Editing a minibinder against Thymocyte nuclear protein 1

A tryptophan sits on a strand of Thymocyte nuclear protein 1, our target, among hydrophobic side chains that an 89-residue minibinder reaches with a strand of its own. Every structure and outcome here is computed, and none has been checked by experiment.

Target sequence: MEKEQVVEWDGVRNYQAQNYMKIMKVSDLAFFYHTGKEKAILGIVEVFKEYYHVNDPKFGLVNVKFLKPLNNQVTLNNIKQNPLLKNMAILKQPRLSIAPVSEIEWNEIISMSDV

Starting binder: MKIEDLNPEQREFLIDNLRGEIENVRRYGKEGLPSFGLYEKYKELEEILSKEEQELYDLFEELVTESADITESAEELIEEIEEIIERLQ

Here is the predicted structure of the unmutated complex.
Amino acid sequence: MEKEQVVEWDGVRNYQAQNYMKIMKVSDLAFFYHTGKEKAILGIVEVFKEYYHVNDPKFGLVNVKFLKPLNNQVTLNNIKQNPLLKNMAILKQPRLSIAPVSEIEWNEIISMSDV
Amino acid sequence: MKIEDLNPEQREFLIDNLRGEIENVRRYGKEGLPSFGLYEKYKELEEILSKEEQELYDLFEELVTESADITESAEELIEEIEEIIERLQ
């Protein structure tokens, strides 16, 4: 993964996720979740360009820039076993591609990634 | 909230979301699009969705998750979702 690469986050077709995209601001931080064989938090991205439309009036997109990987990935299994994280949207709404993370959840995930 | 209790406007809302999920599954497979965890936006997000919208999104999540649990491929999942859409029409 190249450090300063900006990615157009296109393809979100979930209206709930679209609503969350509309409030993203430049420099907002987000965890990036891998969803393949094992869902895991791999790194942190930064919002680079706020919500906009290209060819589709119903579904917009944002641009994100990769900031850094976590020191150690935090797997879905790790999250399920942590009582501070039991209410995270990644556990409750697995189909939702963008969801909030509270300050407590964020700090705990960072702590878990440094172990 | 159950499918049989939805009014026409609620049905159309759910159908629109289900069609979007079909496109997600086609493009990214059964596991869907990678996700982002947006830092500390809860207060703004609580003001975006009405209680009715939250209930409809909960029903959406339940329907798709149940369909995904009983299927093995993206194609099978899409077929299950299309059947749900047909019941809503």
């Amino acid at each position: 993964m190249e450090k300063e690469q900006v990615v157009e986050w296109d393809g979100v077709r979930n209206y709930q996720a679209q609503n969350y995209m509309k409030i993203m601001k430049v420099s907002d931080l987000a965890f990036f979740y891998h969803t393949g064989k094992e869902k895991a938090i791999l790194g942190i991205v930064e919002v680079f360009k706020e919500y906009y439309h290209v060819n589709d009036p119903k579904f917009g997109l944002v641009n994100v820039k990769f900031l850094k990987p976590l020191n150690n990935q935090v797997t879905l299994n790790n999250i399920k076993q942590n009582p501070l994280l039991k209410n995270m949207a990644i556990l409750k709404q697995p189909r939702l591609s963008i969801a909030p993370v509270s300050e407590i959840e964020w700090n705990e995930i960072i702590s878990m990634s440094d172990v | 909230m159950k499918i049989e209790d939805l009014n026409p406007e609620q049905r159309e809302f759910l159908i629109d979301n289900l069609r979007g999920e079909i496109e997600n599954v086609r493009r990214y497979g059964k596991e869907g699009l990678p996700s982002f965890g947006l830092y500390e936006k809860y207060k703004e997000l609580e003001e975006i969705l009405s209680k009715e919208e939250q209930e409809l999104y909960d029903l959406f999540e339940e329907l798709v998750t149940e369909s995904a649990d009983i299927t093995e491929s993206a194609e099978e999942l899409i077929e299950e979702i299309e059947e749900i859409i047909e019941r809503l029409q």

Each round edits the baseline, the best design so far. Residues belong to the binder unless marked as the target's.

Q: Strand residue L38 rests on target M24. What does L38W do to predicted affinity?

A: Nothing meaningful, so the baseline stays. Tryptophan adds target Y20, I23 and D28, but the salt bridge from R27 to target D10 disappears, perhaps offsetting the gain.

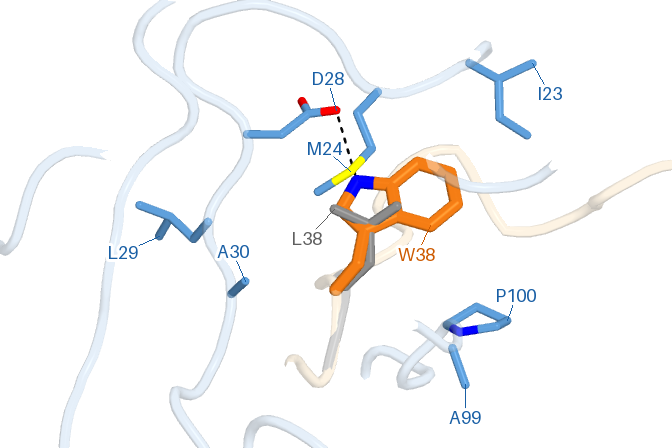
L38W near target I23, M24 and D28, with the old side chain gray, the new one orange and target residues blue. In every panel, a dashed line is a polar contact in that particular model; the description keeps to bonds found in a majority of the models.

Q: G37 only pairs its backbone with target F31. Does G37L cost us anything in binding?

A: No, predicted binding rises greatly, and G37L enters the baseline. Leucine keeps the pairing and meets target F31, Y33, I41, I90 and V101, probably filling hydrophobic space that glycine leaves empty.

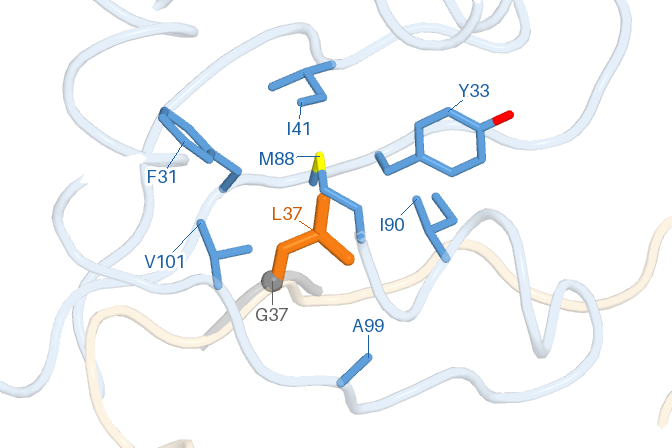
G37L among target F31, Y33, I41, I90 and V101.

Q: F36 nestles against target W9, F32, V45, V64 and I98, while E23 and K41 form salt bridges with target R13 and D28. Do E23D, F36A and K41H reduce binding?

A: Yes, predicted binding falls sharply. D23 keeps its bridge and H41 hydrogen-bonds to target D28, but alanine packs against target W9 alone. The vacated pocket is the likeliest cause.

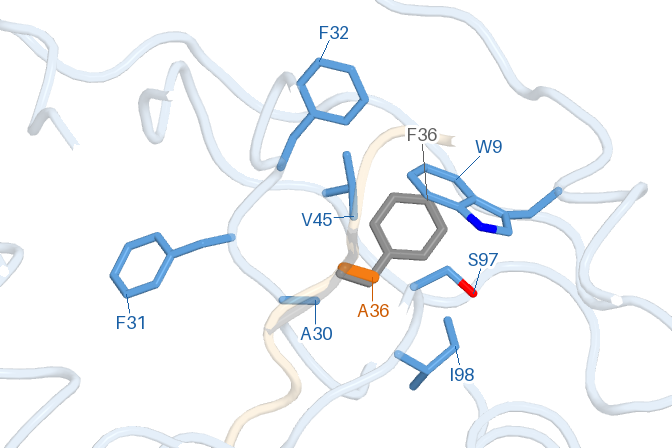
F36A beside target W9, F32, V45 and I98.

Q: On the first helix, D16 grazes target Y15 and E21 pairs with target R95. Any binding benefit from D16M and E21D, with F36M in the pocket?

A: None; they are a large predicted liability. No reliable bound arrangement emerges, so contacts cannot tell us why.

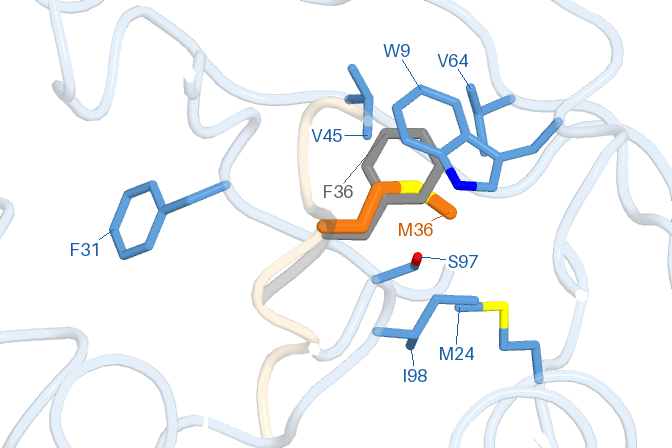
F36M with target W9, V45, V64 and I98.

Q: E40 lies against target E103, a like charge. Does E40S, with D16I and E23Q facing target Y15 and R13, give better affinity than the baseline has?

A: No, far poorer predicted affinity. I16 settles on target Y15, but Q23 loses the salt bridge and S40 loses target E103. Those losses may outweigh any relief from repulsion.

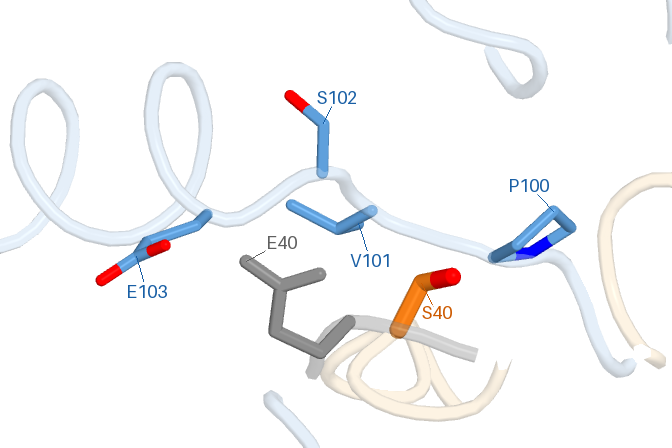
E40S near target V101, S102 and E103.

Q: F36 fills the pocket by target W9, while E62, on the second helix, has no stable partner. What do F36R and E62R do to affinity?

A: They lower it in the prediction. R36 leaves the pocket for target Y33, T35 and S97, hydrogen-bonding to the backbone of target P94 and L96. Either edit could be responsible.

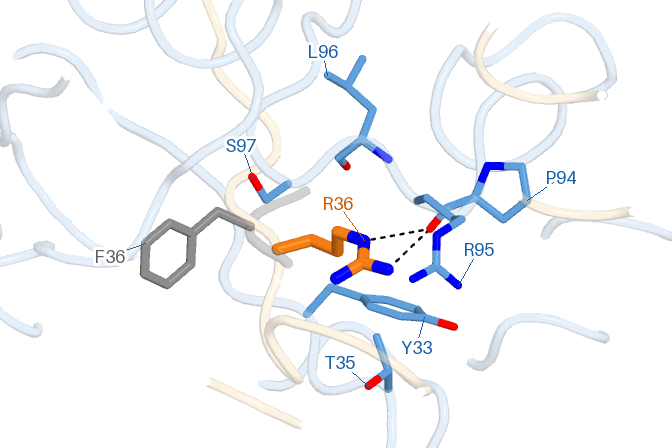
F36R near target Y33, P94 and L96, with the old binder laid onto the new pose.

Q: Loop residue P34 touches target W9, F32 and H34, and Q54 skims target Q16 and Q93. Do P34Y and Q54N cost us any binding?

A: Yes, much predicted binding is lost, and the binder cannot be placed with confidence. Proline's rigidity may matter, but there are no contacts to confirm it.

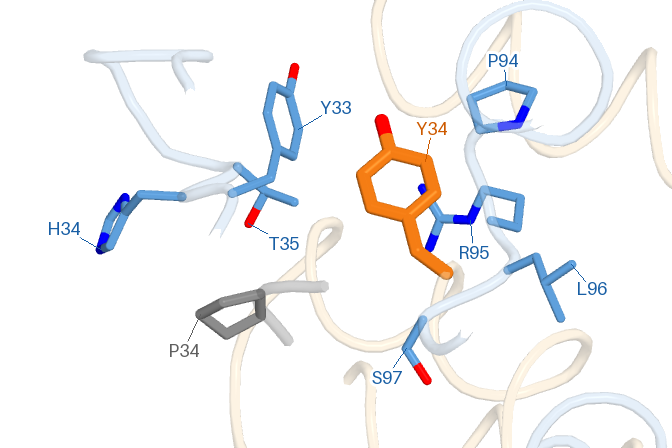
P34Y near target Y33, H34 and T35, with the variant laid onto the earlier design's pose.

Q: Loop residue L49 touches only target Q16, and F36 still occupies its pocket. Do F36R and L49F reduce binding?

A: No, they increase predicted binding, and both are carried forward. R36 again reaches the backbone of target P94 and L96, while F49 spreads over target Q16, N19 and Y20. Since F36R loses when paired with E62R, that broader packing plausibly helps, though neither edit is tested alone.

The strand also shifts its pairing by one residue. L37 now faces target W9, A30 and I98, and Y39 lies among target Y20, I23 and M24.

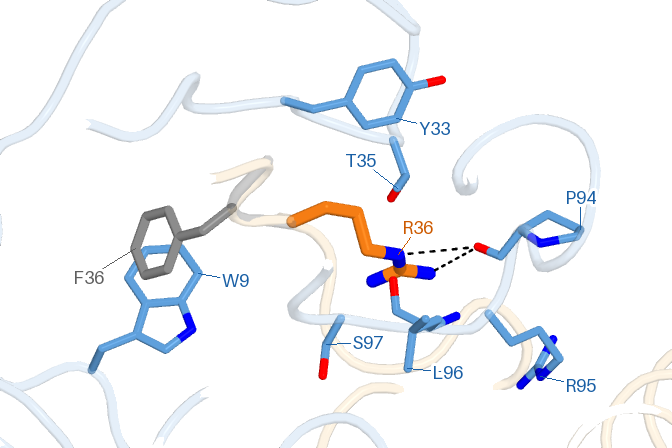
F36R with target Y33, T35, P94 and L96.

Q: G20 brushes target R13, and P34 pairs its backbone with target T35. Any binding benefit from G20D and P34N?

A: None; predicted binding drops steeply. D20 gains no salt bridge, and N34 loses the backbone pairing despite keeping a hydrogen bond to target T35. A looser loop may be the cost.

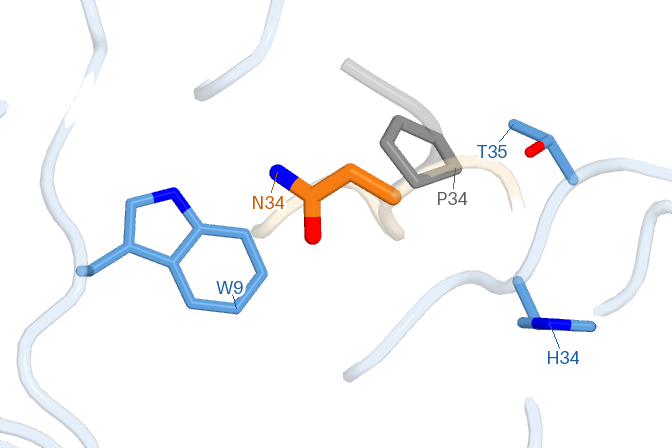
P34N beside target W9, H34 and T35.

Q: N24 scarcely reaches target R13 and R95, and Y42 leans on target E103. Do N24I and Y42V improve on the baseline's affinity?

A: No, modelled affinity is much poorer. I24 meets target R13 and V42 meets target S102, while L37 loses target I98 and Q54 its hydrogen bond to target Q16. The damage may be indirect.

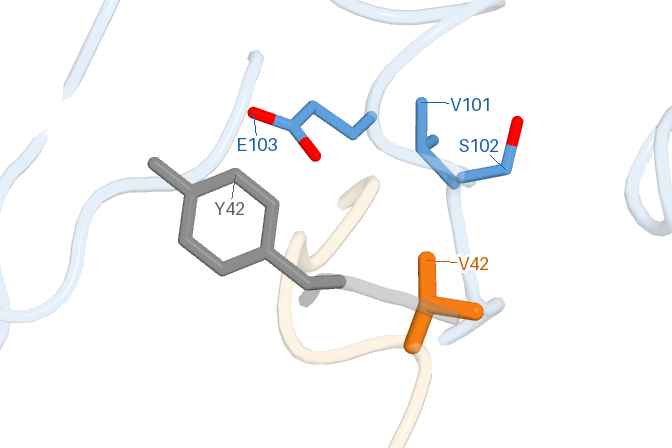
Y42V near target V101, S102 and E103.

Q: Loop residue E31 grazes target R95, and F49 covers target Q16, N19 and Y20. What do E31I and F49Y do to affinity?

A: They lower predicted affinity greatly. I31 makes only glancing contact, while Y49 keeps the packing and adds a hydrogen bond to the backbone of target Q16. These contacts do not explain the drop.

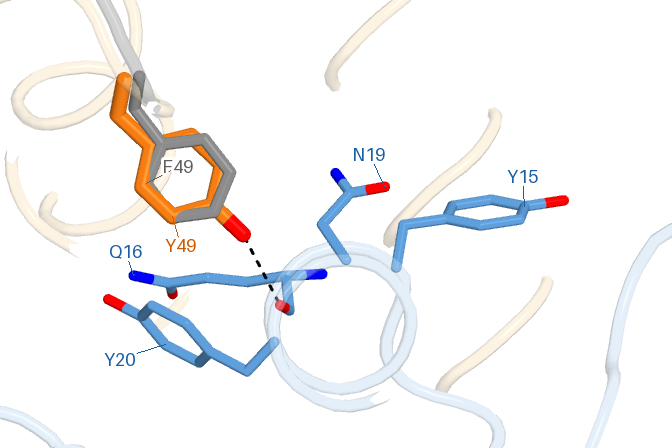
F49Y against target Q16, N19 and Y20.

Q: N24 hovers near target R13 and R95, and L37 sits against target W9, A30 and I98. Do N24R and L37M cost us any binding?

A: Yes, the computed loss is large. R24 hardly engages, and methionine adds target M24 and V64, but P34 loses its backbone pairing and Y39 loses target Y20. The longer side chain at 37 may unsettle the strand.

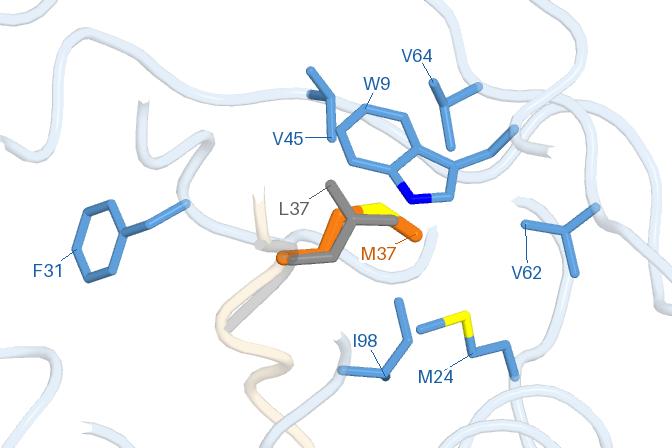
L37M among target W9, M24, V64 and I98.

Q: On the second helix, Y57 rests on target Y15 and Q16 and hydrogen-bonds to target N19, while F60 skims target N14. Do Y57V and F60W reduce binding?

A: Yes, predicted binding is far weaker. W60 gains target R95 and L96, but V57 keeps only target Q16. Tyrosine's reach and hydroxyl are probably missed.

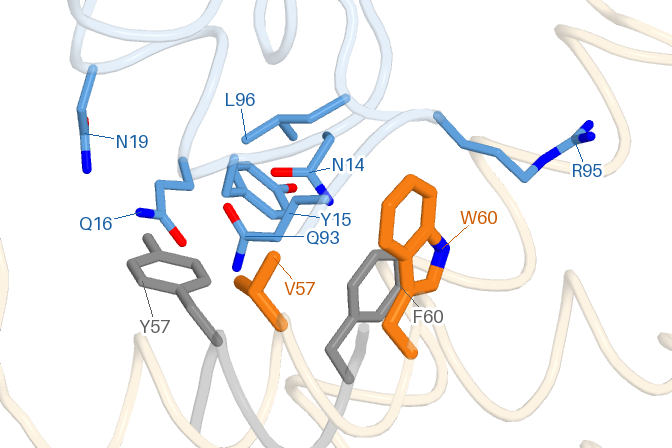
Y57V and F60W with target Y15, Q16, N19, R95 and L96.

Q: E23 touches target R13, E31 brushes target R95, and F49 lies on the target helix around N19. Any binding benefit from E23Q, E31S and F49Y?

A: None; they are a heavy predicted liability, despite new hydrogen bonds to target R13 and Q16. Burying tyrosine's hydroxyl may be costly, but both F49Y variants also replace E31, so the cause stays open.

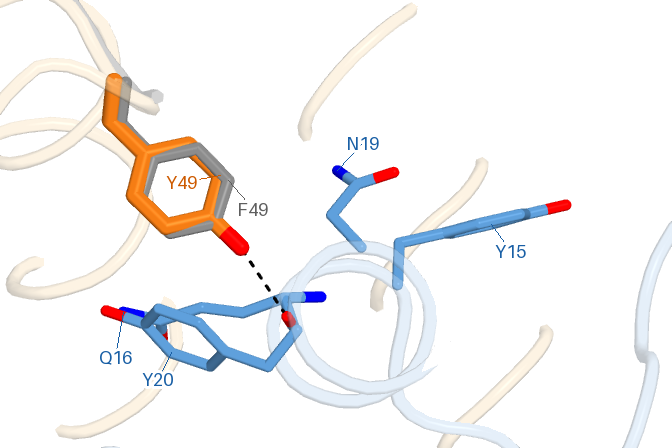
F49Y beside target Y15, Q16, N19 and Y20.

Q: L37 and Y39 share a hydrophobic patch around target A30 and I98. Do L37K and Y39F give better affinity than the baseline has?

A: No, expected affinity is much poorer. Both new side chains make only faint contact, and both positions lose their backbone pairing. Lysine's charge likely suits this patch badly.

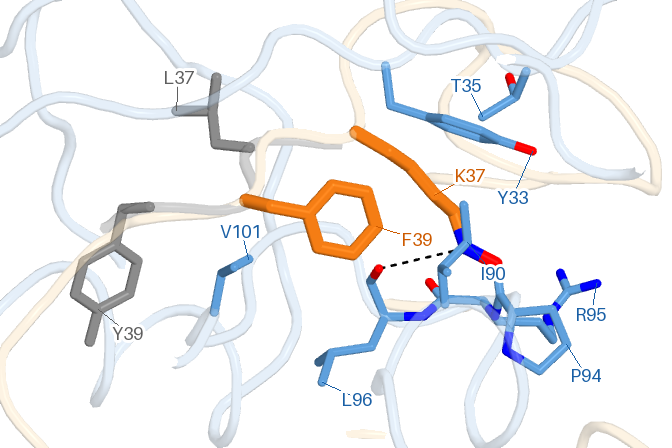
Y39F and L37K with target Y33, I90, L96 and V101.

Q: L33 lightly meets target W9, V12, T35 and S97, D58 grazes target Q93, and E61 lies along target Q93, P94 and R95. What do L33I, D58N and E61D do to affinity?

A: They raise predicted affinity, and all three join the baseline. I33 packs against target G11 and V12, N58 stays peripheral, and D61 keeps the hydrogen bond to the backbone of target R95. Firmer loop packing may help, as may a new hydrogen bond from Q54 to target Q93, but no edit is isolated.

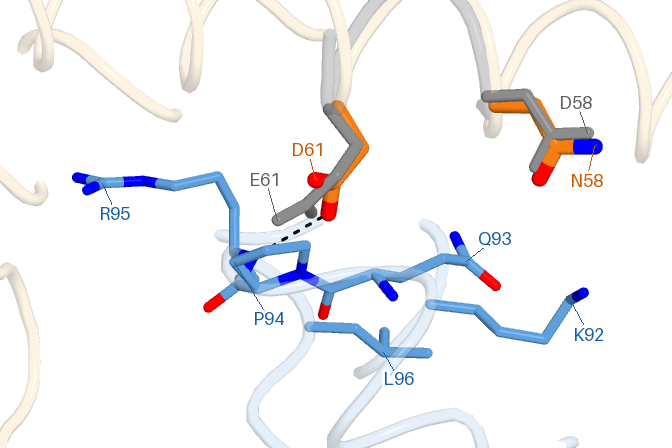
E61D and D58N near target Q93, P94 and R95.

Q: Y39 is tucked against target Y20, I23, M24 and P100, while Y42 now has no lasting contact. Do Y39F and Y42P cost us any binding?

A: No, predicted binding holds, and the baseline is unchanged. F39 keeps tyrosine's contacts and P42 stays unengaged. The hydroxyl seems dispensable, which points to lysine as the trouble in the earlier L37K and Y39F pair.

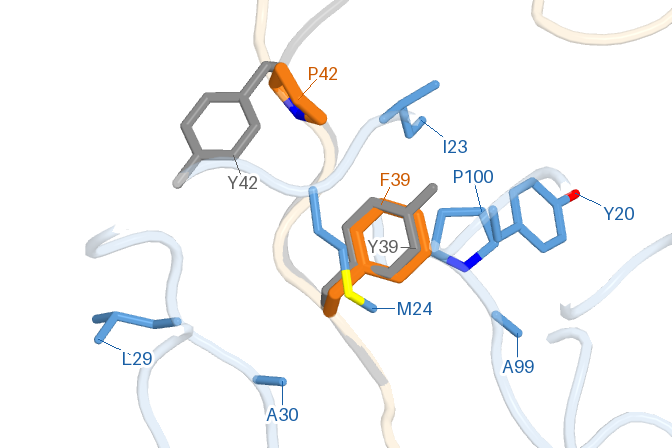
Y39F and Y42P with target Y20, I23, M24 and P100.

The best design carries L33I, F36R, G37L, L49F, D58N and E61D. Its interface is modelled with confidence, and it is predicted to bind far better than the start.

Final binder: MKIEDLNPEQREFLIDNLRGEIENVRRYGKEGIPSRLLYEKYKELEEIFSKEEQELYNLFDELVTESADITESAEELIEEIEEIIERLQ

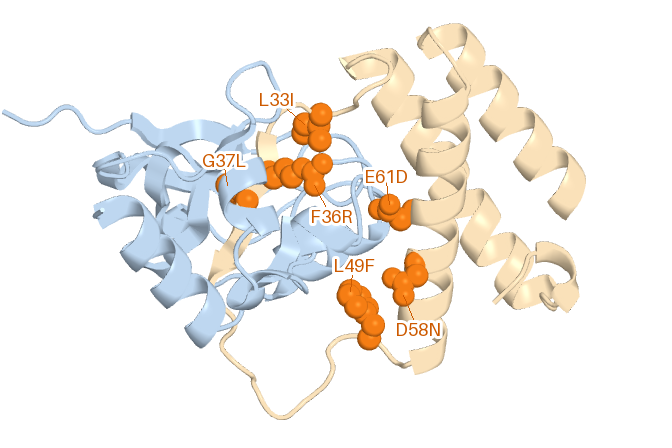
The final complex, with the target pale blue, the binder pale orange and side chains that differ from the start as orange spheres.

The predictions favor a binder strand paired with target L29, F31 and Y33 on one side and target S97, A99 and V101 on the other. It wants leucine at 37, the only edit to bring a gain by itself, and an aromatic ring at 39. Arginine fits at 36 in the shifted arrangement, where L37 takes over the patch by target W9.

Around the strand, the favored design keeps I33 and P34 in the loop, F49 and Y57 on the target helix spanning Y15 to Y20, and acids at 21, 23 and 61 facing target R95 and R13. The predictions argue against leaving the hydrophobic patch empty or putting a charge in it, replacing P34, shrinking Y57, or changing F49 to tyrosine along with E31, though each warning comes from edits made in combination.